Biochemist: The target is the 30S ribosomal protein S6 from Deinococcus: MNQYDLNLILNPNLSAEQLQTEREYIETAVKNAGAEITNLDDVGNRRLAYAVGKDREGYYLMYTIRAGGNPERDIATSLRLRDNVRRILVVRDRPEQRTKKA

The starting design is an 88-residue minibinder: SRIIDRYLERARSEFPELAREARRVAERLVSRGFERVAEELVRGAMDGVEEASKSARKDSPARRRRFVRTVFLFALQKLREIAAELLQ

The predicted pose of the binder on its target:
Amino acid sequence: MNQYDLNLILNPNLSAEQLQTEREYIETAVKNAGAEITNLDDVGNRRLAYAVGKDREGYYLMYTIRAGGNPERDIATSLRLRDNVRRILVVRDRPEQRTKKA
Amino acid sequence: SRIIDRYLERARSEFPELAREARRVAERLVSRGFERVAEELVRGAMDGVEEASKSARKDSPARRRRFVRTVFLFALQKLREIAAELLQ
Repeated sequence: MNQYDLNLILNPNLSAEQLQTEREYIETAVKNAGAEITNLDDVGNRRLAYAVGKDREGYYLMYTIRAGGNPERDIATSLRLRDNVRRILVVRDRPEQRTKKA
Repeated sequence: SRIIDRYLERARSEFPELAREARRVAERLVSRGFERVAEELVRGAMDGVEEASKSARKDSPARRRRFVRTVFLFALQKLREIAAELLQ
């Protein structure tokens, strides 16, 4: 089992109901990719005017997930169907302790 | 370039791997004649990272670091996308 960060930027203008719909969709997409959510940091709206590019206001969700294989392609394919999901970034999380010993 | 290294200096101590990746992409742009573009893109990325740090200043140090790292990763993703478009 490997650990991944699943980082998402959603439409910043979602109602609470719309946000819950997207979170449920995300949970289903992760499960369908053979992965398990182990943590969620719900950051909320942030306006980052100086990020690369323009108009970087968004609703940030930072999931931690575990999977036996690499779930990135399956998750990305599913989440790209959602107009409210603006950016998707999956990064494998390797413990620093194991990196230092290698 | 010295200007790119100056922009990345603050990130180098806290996020050395991400700073190295950003520098690598920027140097590819420089080598292909896009030095001013590379400088502008790195500046924008670091401004976004600084803004993210300020927006999270009331969070625990660990949560702030995680959020800032996530913003840097998205900025790096965007930098890579722009570089791929320009270098094709």

How does it sit?

Structural biologist: Its fourth helix lies across the target's β-sheet, while its third meets the target's Leu48, Ala49 and Tyr50. Every structure and effect here is computed, with no experimental confirmation.

Biochemist: Binder Glu51 touches target Leu48 and hydrogen-bonds to the backbone of Ala49 and Tyr50. Binder Phe74 rests on target Asn7, Leu8, Ile9, Tyr60, Arg87 and Leu89, and binder Glu81 pairs with that arginine. Should I worry about Glu51Asp/Phe74His/Glu81Tyr?

Structural biologist: Yes, binding is predicted to worsen greatly. His74 keeps only target Ile9 and Leu89, Tyr81 loses the salt bridge, and Asp51 loses the bond to target Tyr50. Any of these could contribute.

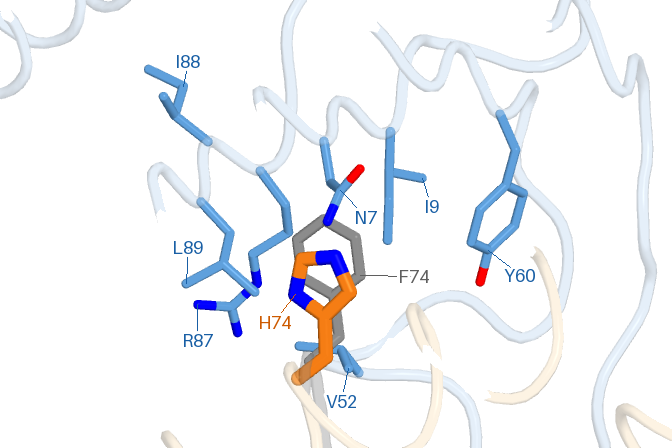
Phe74His, with the old side chain gray, the new one orange, and target residues including Ile9, Tyr60 and Leu89 blue. In every panel, a dashed line is a polar contact in that particular model; the text counts only contacts that most of the models share.

Biochemist: Binder Arg66 forms a salt bridge with target Asp5, touches Met62 and hydrogen-bonds to Thr64. How well does the design bind after Arg66Trp?

Structural biologist: Much less well, by prediction. Tryptophan lies against target Asp5 and Met62 but makes neither polar interaction, which probably explains the loss.

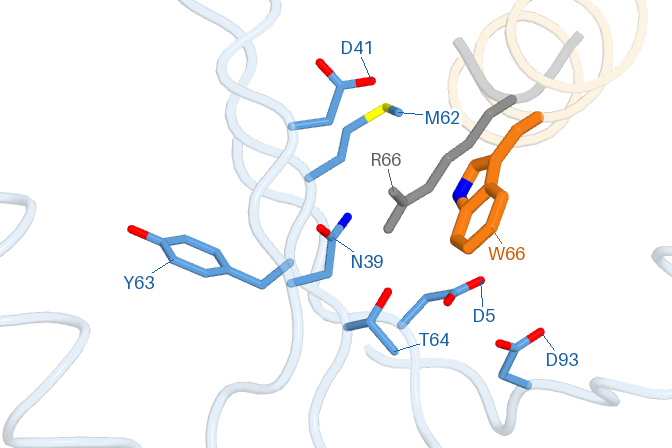
Arg66Trp beside target Asp5, Met62 and Thr64.

Biochemist: Binder Leu73 covers target Leu89 and Val91. Is Leu73Val an upgrade or a downgrade?

Structural biologist: A large predicted downgrade. Valine reaches only Leu89, and binder Gln77 and Glu81 lose their bonds to target Ile88 and Arg87, respectively. Leucine's length may help seat the helix.

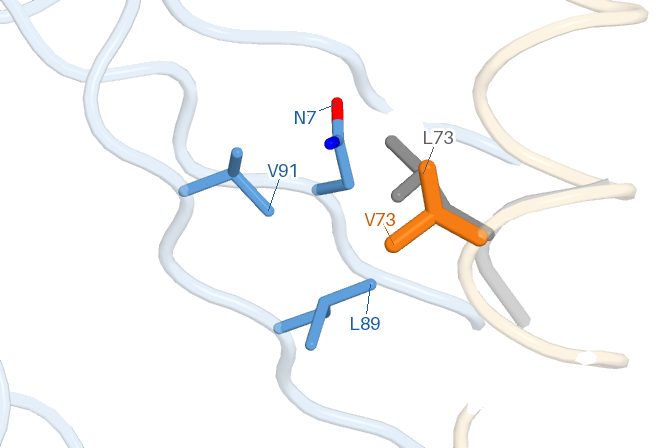
Leu73Val beside target Asn7, Leu89 and Val91.

Biochemist: Binder Ala75 has no stable contact with the target. What happens with Ala75Phe?

Structural biologist: Predicted binding stays put. The ring finds no steady partner either, and the starting design remains the best so far.

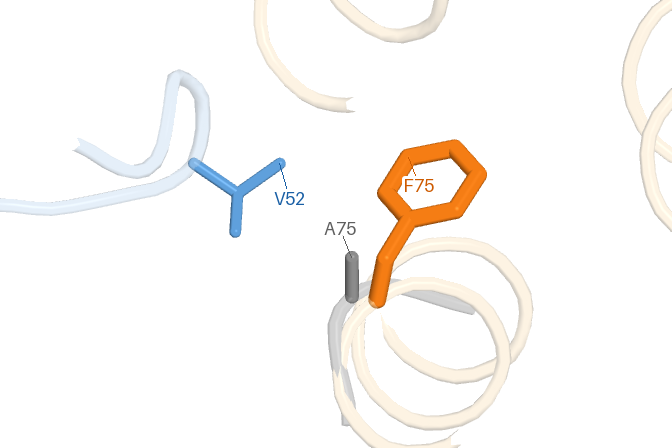
Ala75Phe near target Val52.

Biochemist: Back at the binder's leucine and phenylalanine on the sheet, what affinity change is expected for Leu73Met/Phe74Leu?

Structural biologist: A large computed decrease. Met73 keeps target Leu89 and Val91, but Leu74 holds only target Ile9 and Leu89. Binder Ala75 gains target Tyr50, while the Gln77 and Glu81 bonds to target Ile88 and Arg87 go again. Losing the broad ring is a plausible cause, though it isn't isolated.

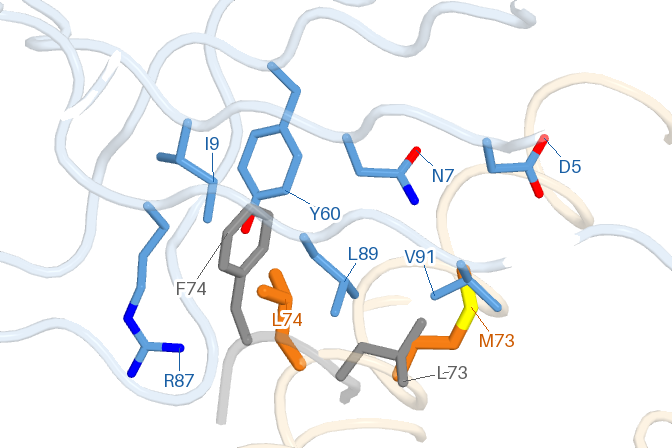
Leu73Met/Phe74Leu beside target Ile9, Leu89 and Val91.

Biochemist: How does Glu51Arg/Leu73Val/Phe74Glu fare, replacing that same pair and the glutamate beside target Leu48?

Structural biologist: Far worse in the prediction. The mutant cannot be placed reliably, so there are no contacts to interpret. Putting a charge on a largely hydrophobic patch may be costly.

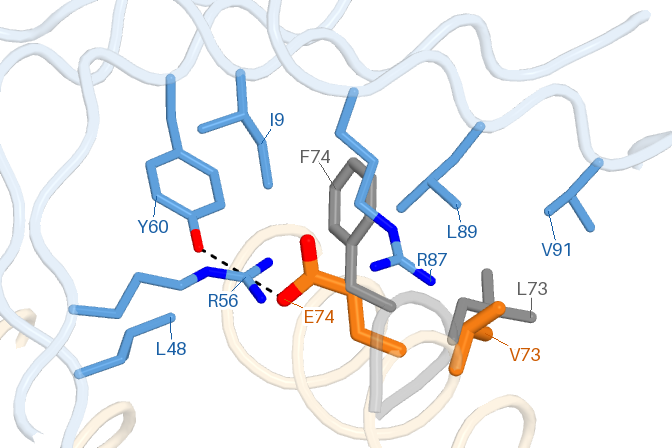
Leu73Val/Phe74Glu with target Ile9, Tyr60, Leu89 and Val91.

Biochemist: Binder Lys78 sits near the like charge of target Arg87, and binder Glu51 still grips the target's loop. Might Glu51Trp/Lys78Trp hurt?

Structural biologist: Yes, binding is predicted to weaken. Trp51 touches target Arg47 and Ala49 without the backbone hydrogen bonds, and Trp78 only grazes target Tyr50 and Arg87. The lost bonds may outweigh any relief of repulsion.

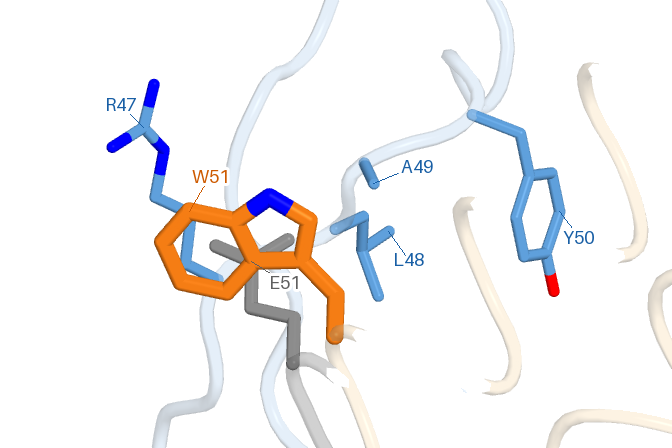
Glu51Trp beside target Arg47, Leu48, Ala49 and Tyr50.

Biochemist: Binder Ala45 just brushes target Tyr50. How is binding after Ala45Met/Lys78His, which also replaces the lysine near target Arg87?

Structural biologist: Predicted to be better, making this the best design so far. His78 settles against target Tyr50, which also hydrogen-bonds to binder Phe74's backbone. Met45 has no steady contact. Reduced repulsion and new packing could explain it, but neither change is tested alone. Both carry forward.

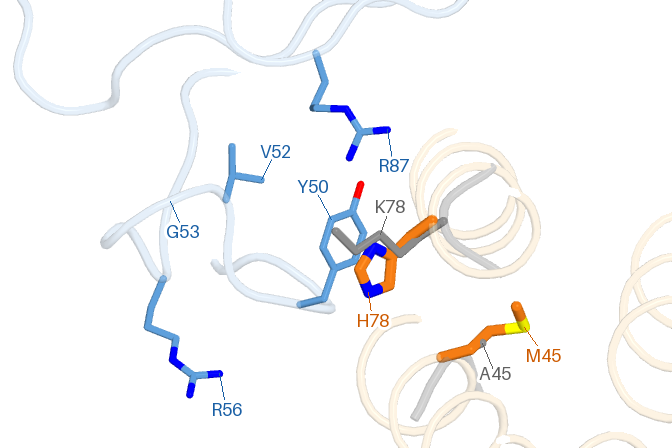
Ala45Met/Lys78His with target Tyr50, Val52 and Arg87.

Biochemist: In that design, binder Thr70 touches target Asn7 and Met62. Is Thr70Trp a step up or down?

Structural biologist: A long step down, as modelled. Tryptophan keeps those partners and hydrogen-bonds to target Asp5, but the binder shifts, losing hydrogen bonds to target Tyr50 and Arg87. The ring is probably too bulky here.

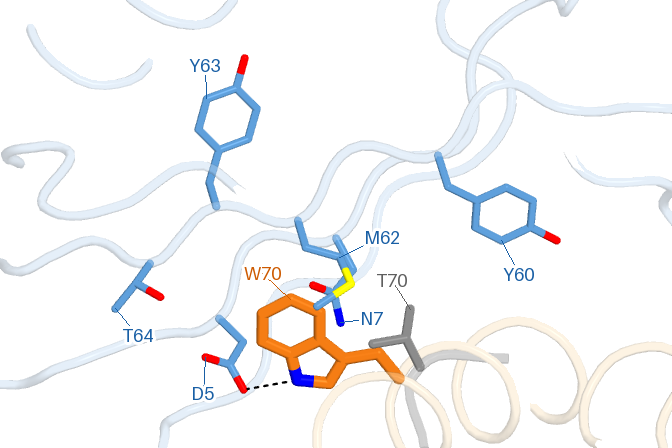
Thr70Trp beside target Asp5, Asn7 and Met62.

Biochemist: Binder Gly48 grazes target Ala49, while binder Phe74 still spans the sheet. What does Gly48Ile/Phe74Ile do?

Structural biologist: Predicted binding falls sharply. Ile48 reaches target Tyr50, but the binder moves, and Ile74 loses target Asn7, Leu8, Tyr60 and Ile88 while gaining Val52. A branched side chain may be a poor substitute for the flat ring, though bulk at 48 could also matter.

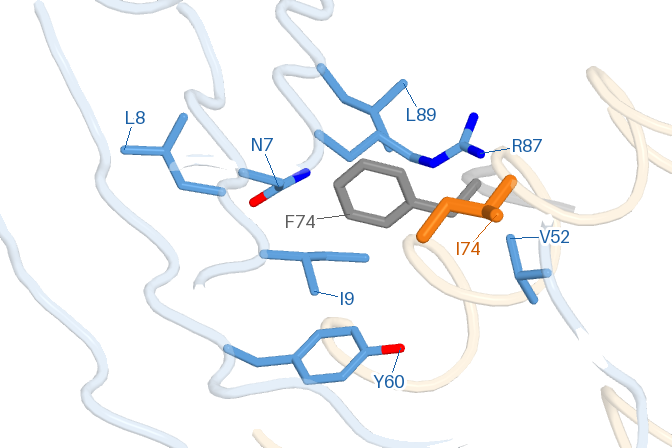
Phe74Ile among target Ile9, Val52, Arg87 and Leu89.

Biochemist: What is expected of Phe74Val/Glu81Gln, replacing that ring and the partner of target Arg87?

Structural biologist: A large drop in predicted affinity. The binder shifts, Val74 only skims the target, and Gln81 has no stable partner. Valine probably leaves the patch underfilled, and the lost salt bridge may add to that.

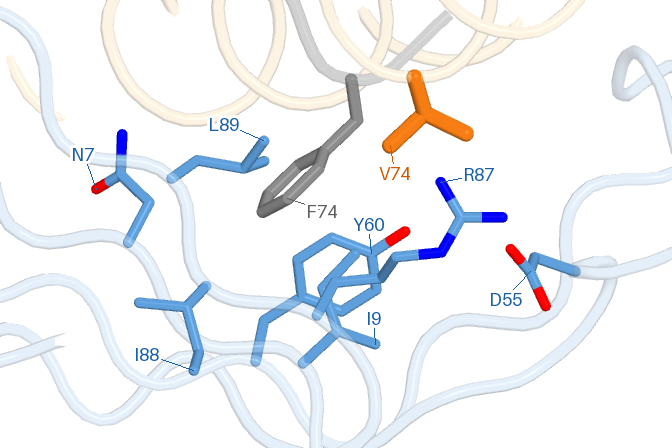
Phe74Val with target Ile9, Asp55, Arg87 and Leu89.

Biochemist: Binder Gly44 scarcely reaches target Ala49. How does Gly44Lys compare with the best design so far?

Structural biologist: It is predicted to fare better and is kept. Lys44 and binder Met45 both lie against target Tyr50, whose hydrogen bond moves from binder Phe74's backbone to that of binder Leu41. The gain probably comes from enclosing the tyrosine, since the lysine forms no salt bridge.

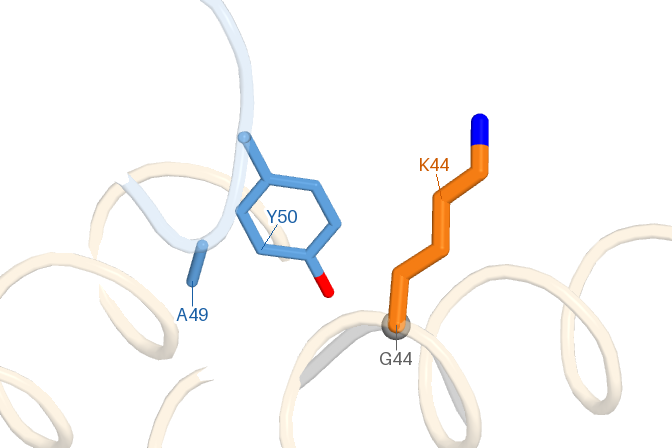
Gly44Lys beside target Ala49 and Tyr50.

Biochemist: Binder Glu51 now only brushes target Arg47, and binder Glu81 still pairs with target Arg87. Is Glu51Tyr/Glu81Gln cause for worry?

Structural biologist: Yes, predicted binding is much worse. Tyr51 touches target Arg47 and Ala49, but the salt bridge goes, as does binder Gln77's bond to target Arg87. Binder Leu41 and Met45 also release target Tyr50. New polar contacts elsewhere apparently cannot compensate.

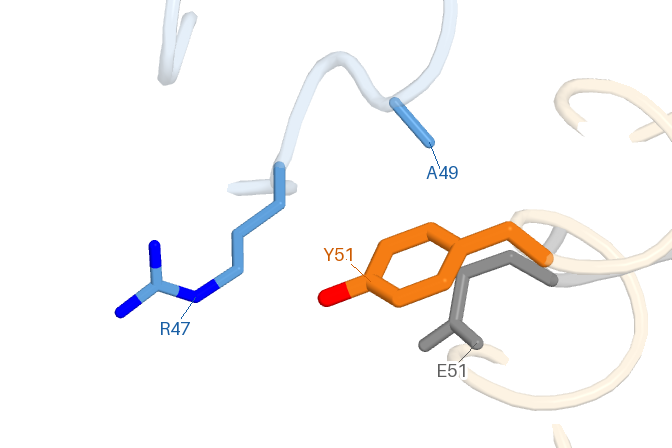
Glu51Tyr beside target Arg47 and Ala49.

Biochemist: Binder Leu18, in the second helix, has no steady target contact. How well does Leu18Pro bind?

Structural biologist: About as well, by prediction, and it isn't kept. Proline makes no steady contact either. It often disrupts helices, though, and this result doesn't establish that the fold stays stable.

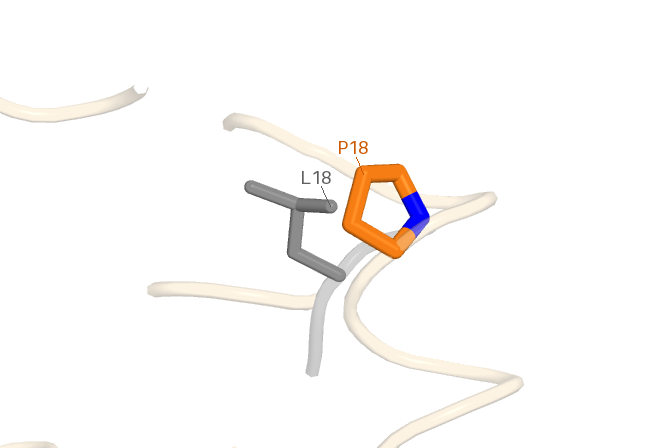
Leu18Pro, with no target residue close enough to draw.

Biochemist: Is Glu51Asp/Glu81Leu, at the glutamates near target Arg47 and Arg87, an upgrade or a downgrade?

Structural biologist: A predicted downgrade. Neither new residue holds the target. The missing salt bridge is a likely contributor, although Glu81 is never changed alone.

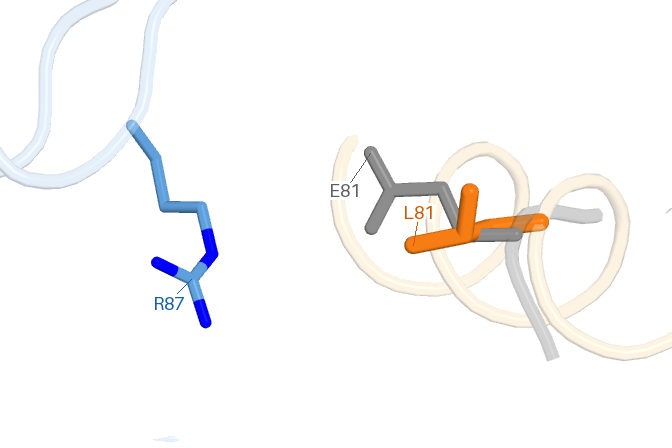
Glu81Leu near target Arg87.

Biochemist: Binder loop residues Lys58 and Asp59 lack stable target contacts, while binder Thr70 touches target Asn7, Tyr60 and Met62. What happens with Lys58Ser/Asp59Arg/Thr70Val?

Structural biologist: Predicted binding increases, and all three are kept. Binder Arg59 and Arg66 form salt bridges with target Asp41, and binder Ser55 hydrogen-bonds to target Arg46. Val70 keeps threonine's partners, and Ser58 has none. Better charge matching may be responsible, but the changes cannot be separated.

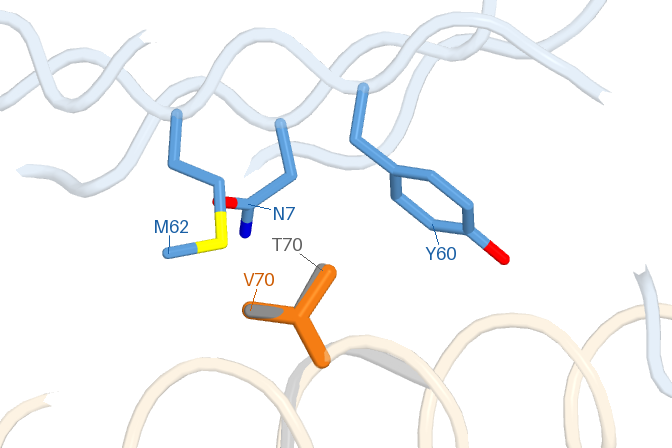
Thr70Val beside target Asn7, Tyr60 and Met62.

Biochemist: Which design is best overall?

Structural biologist: Gly44Lys/Ala45Met/Lys58Ser/Asp59Arg/Thr70Val/Lys78His, predicted to bind far better than the start, with a confidently modelled interface: SRIIDRYLERARSEFPELAREARRVAERLVSRGFERVAEELVRKMMDGVEEASKSARSRSPARRRRFVRVVFLFALQHLREIAAELLQ

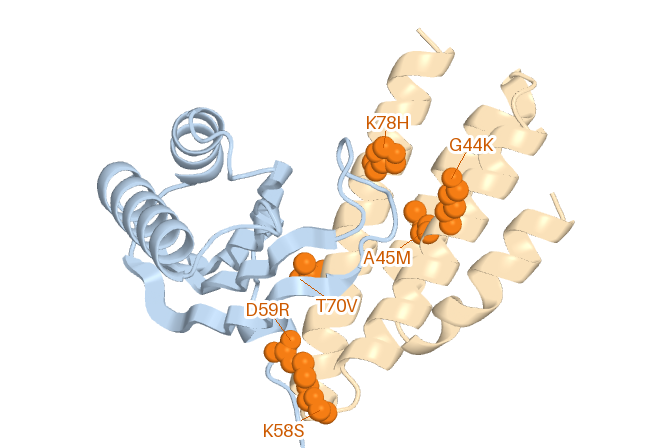
The final complex, with the target pale blue, the binder pale orange and the changed side chains as orange spheres.

Biochemist: What does this target want from a binder?

Structural biologist: The predictions favor a hydrophobic helix face on the sheet, built from binder Phe67, Val70, Val71, Leu73 and Phe74. They favor leucine's reach at 73 and a compact residue at 70. Every mutant lacking Phe74 fares far worse, though each carries other changes.

Around that core, they favor binder arginines at 59, 63 and 66 facing target Asp41, binder Gln77 bonding to target Ile88's backbone, and binder Lys44, Met45 and His78 surrounding target Tyr50. Keeping binder Glu81 looks prudent, although its salt bridge isn't among the final contacts. They argue against tryptophan at 66 or 70, valine at 73, and smaller or charged side chains at 74.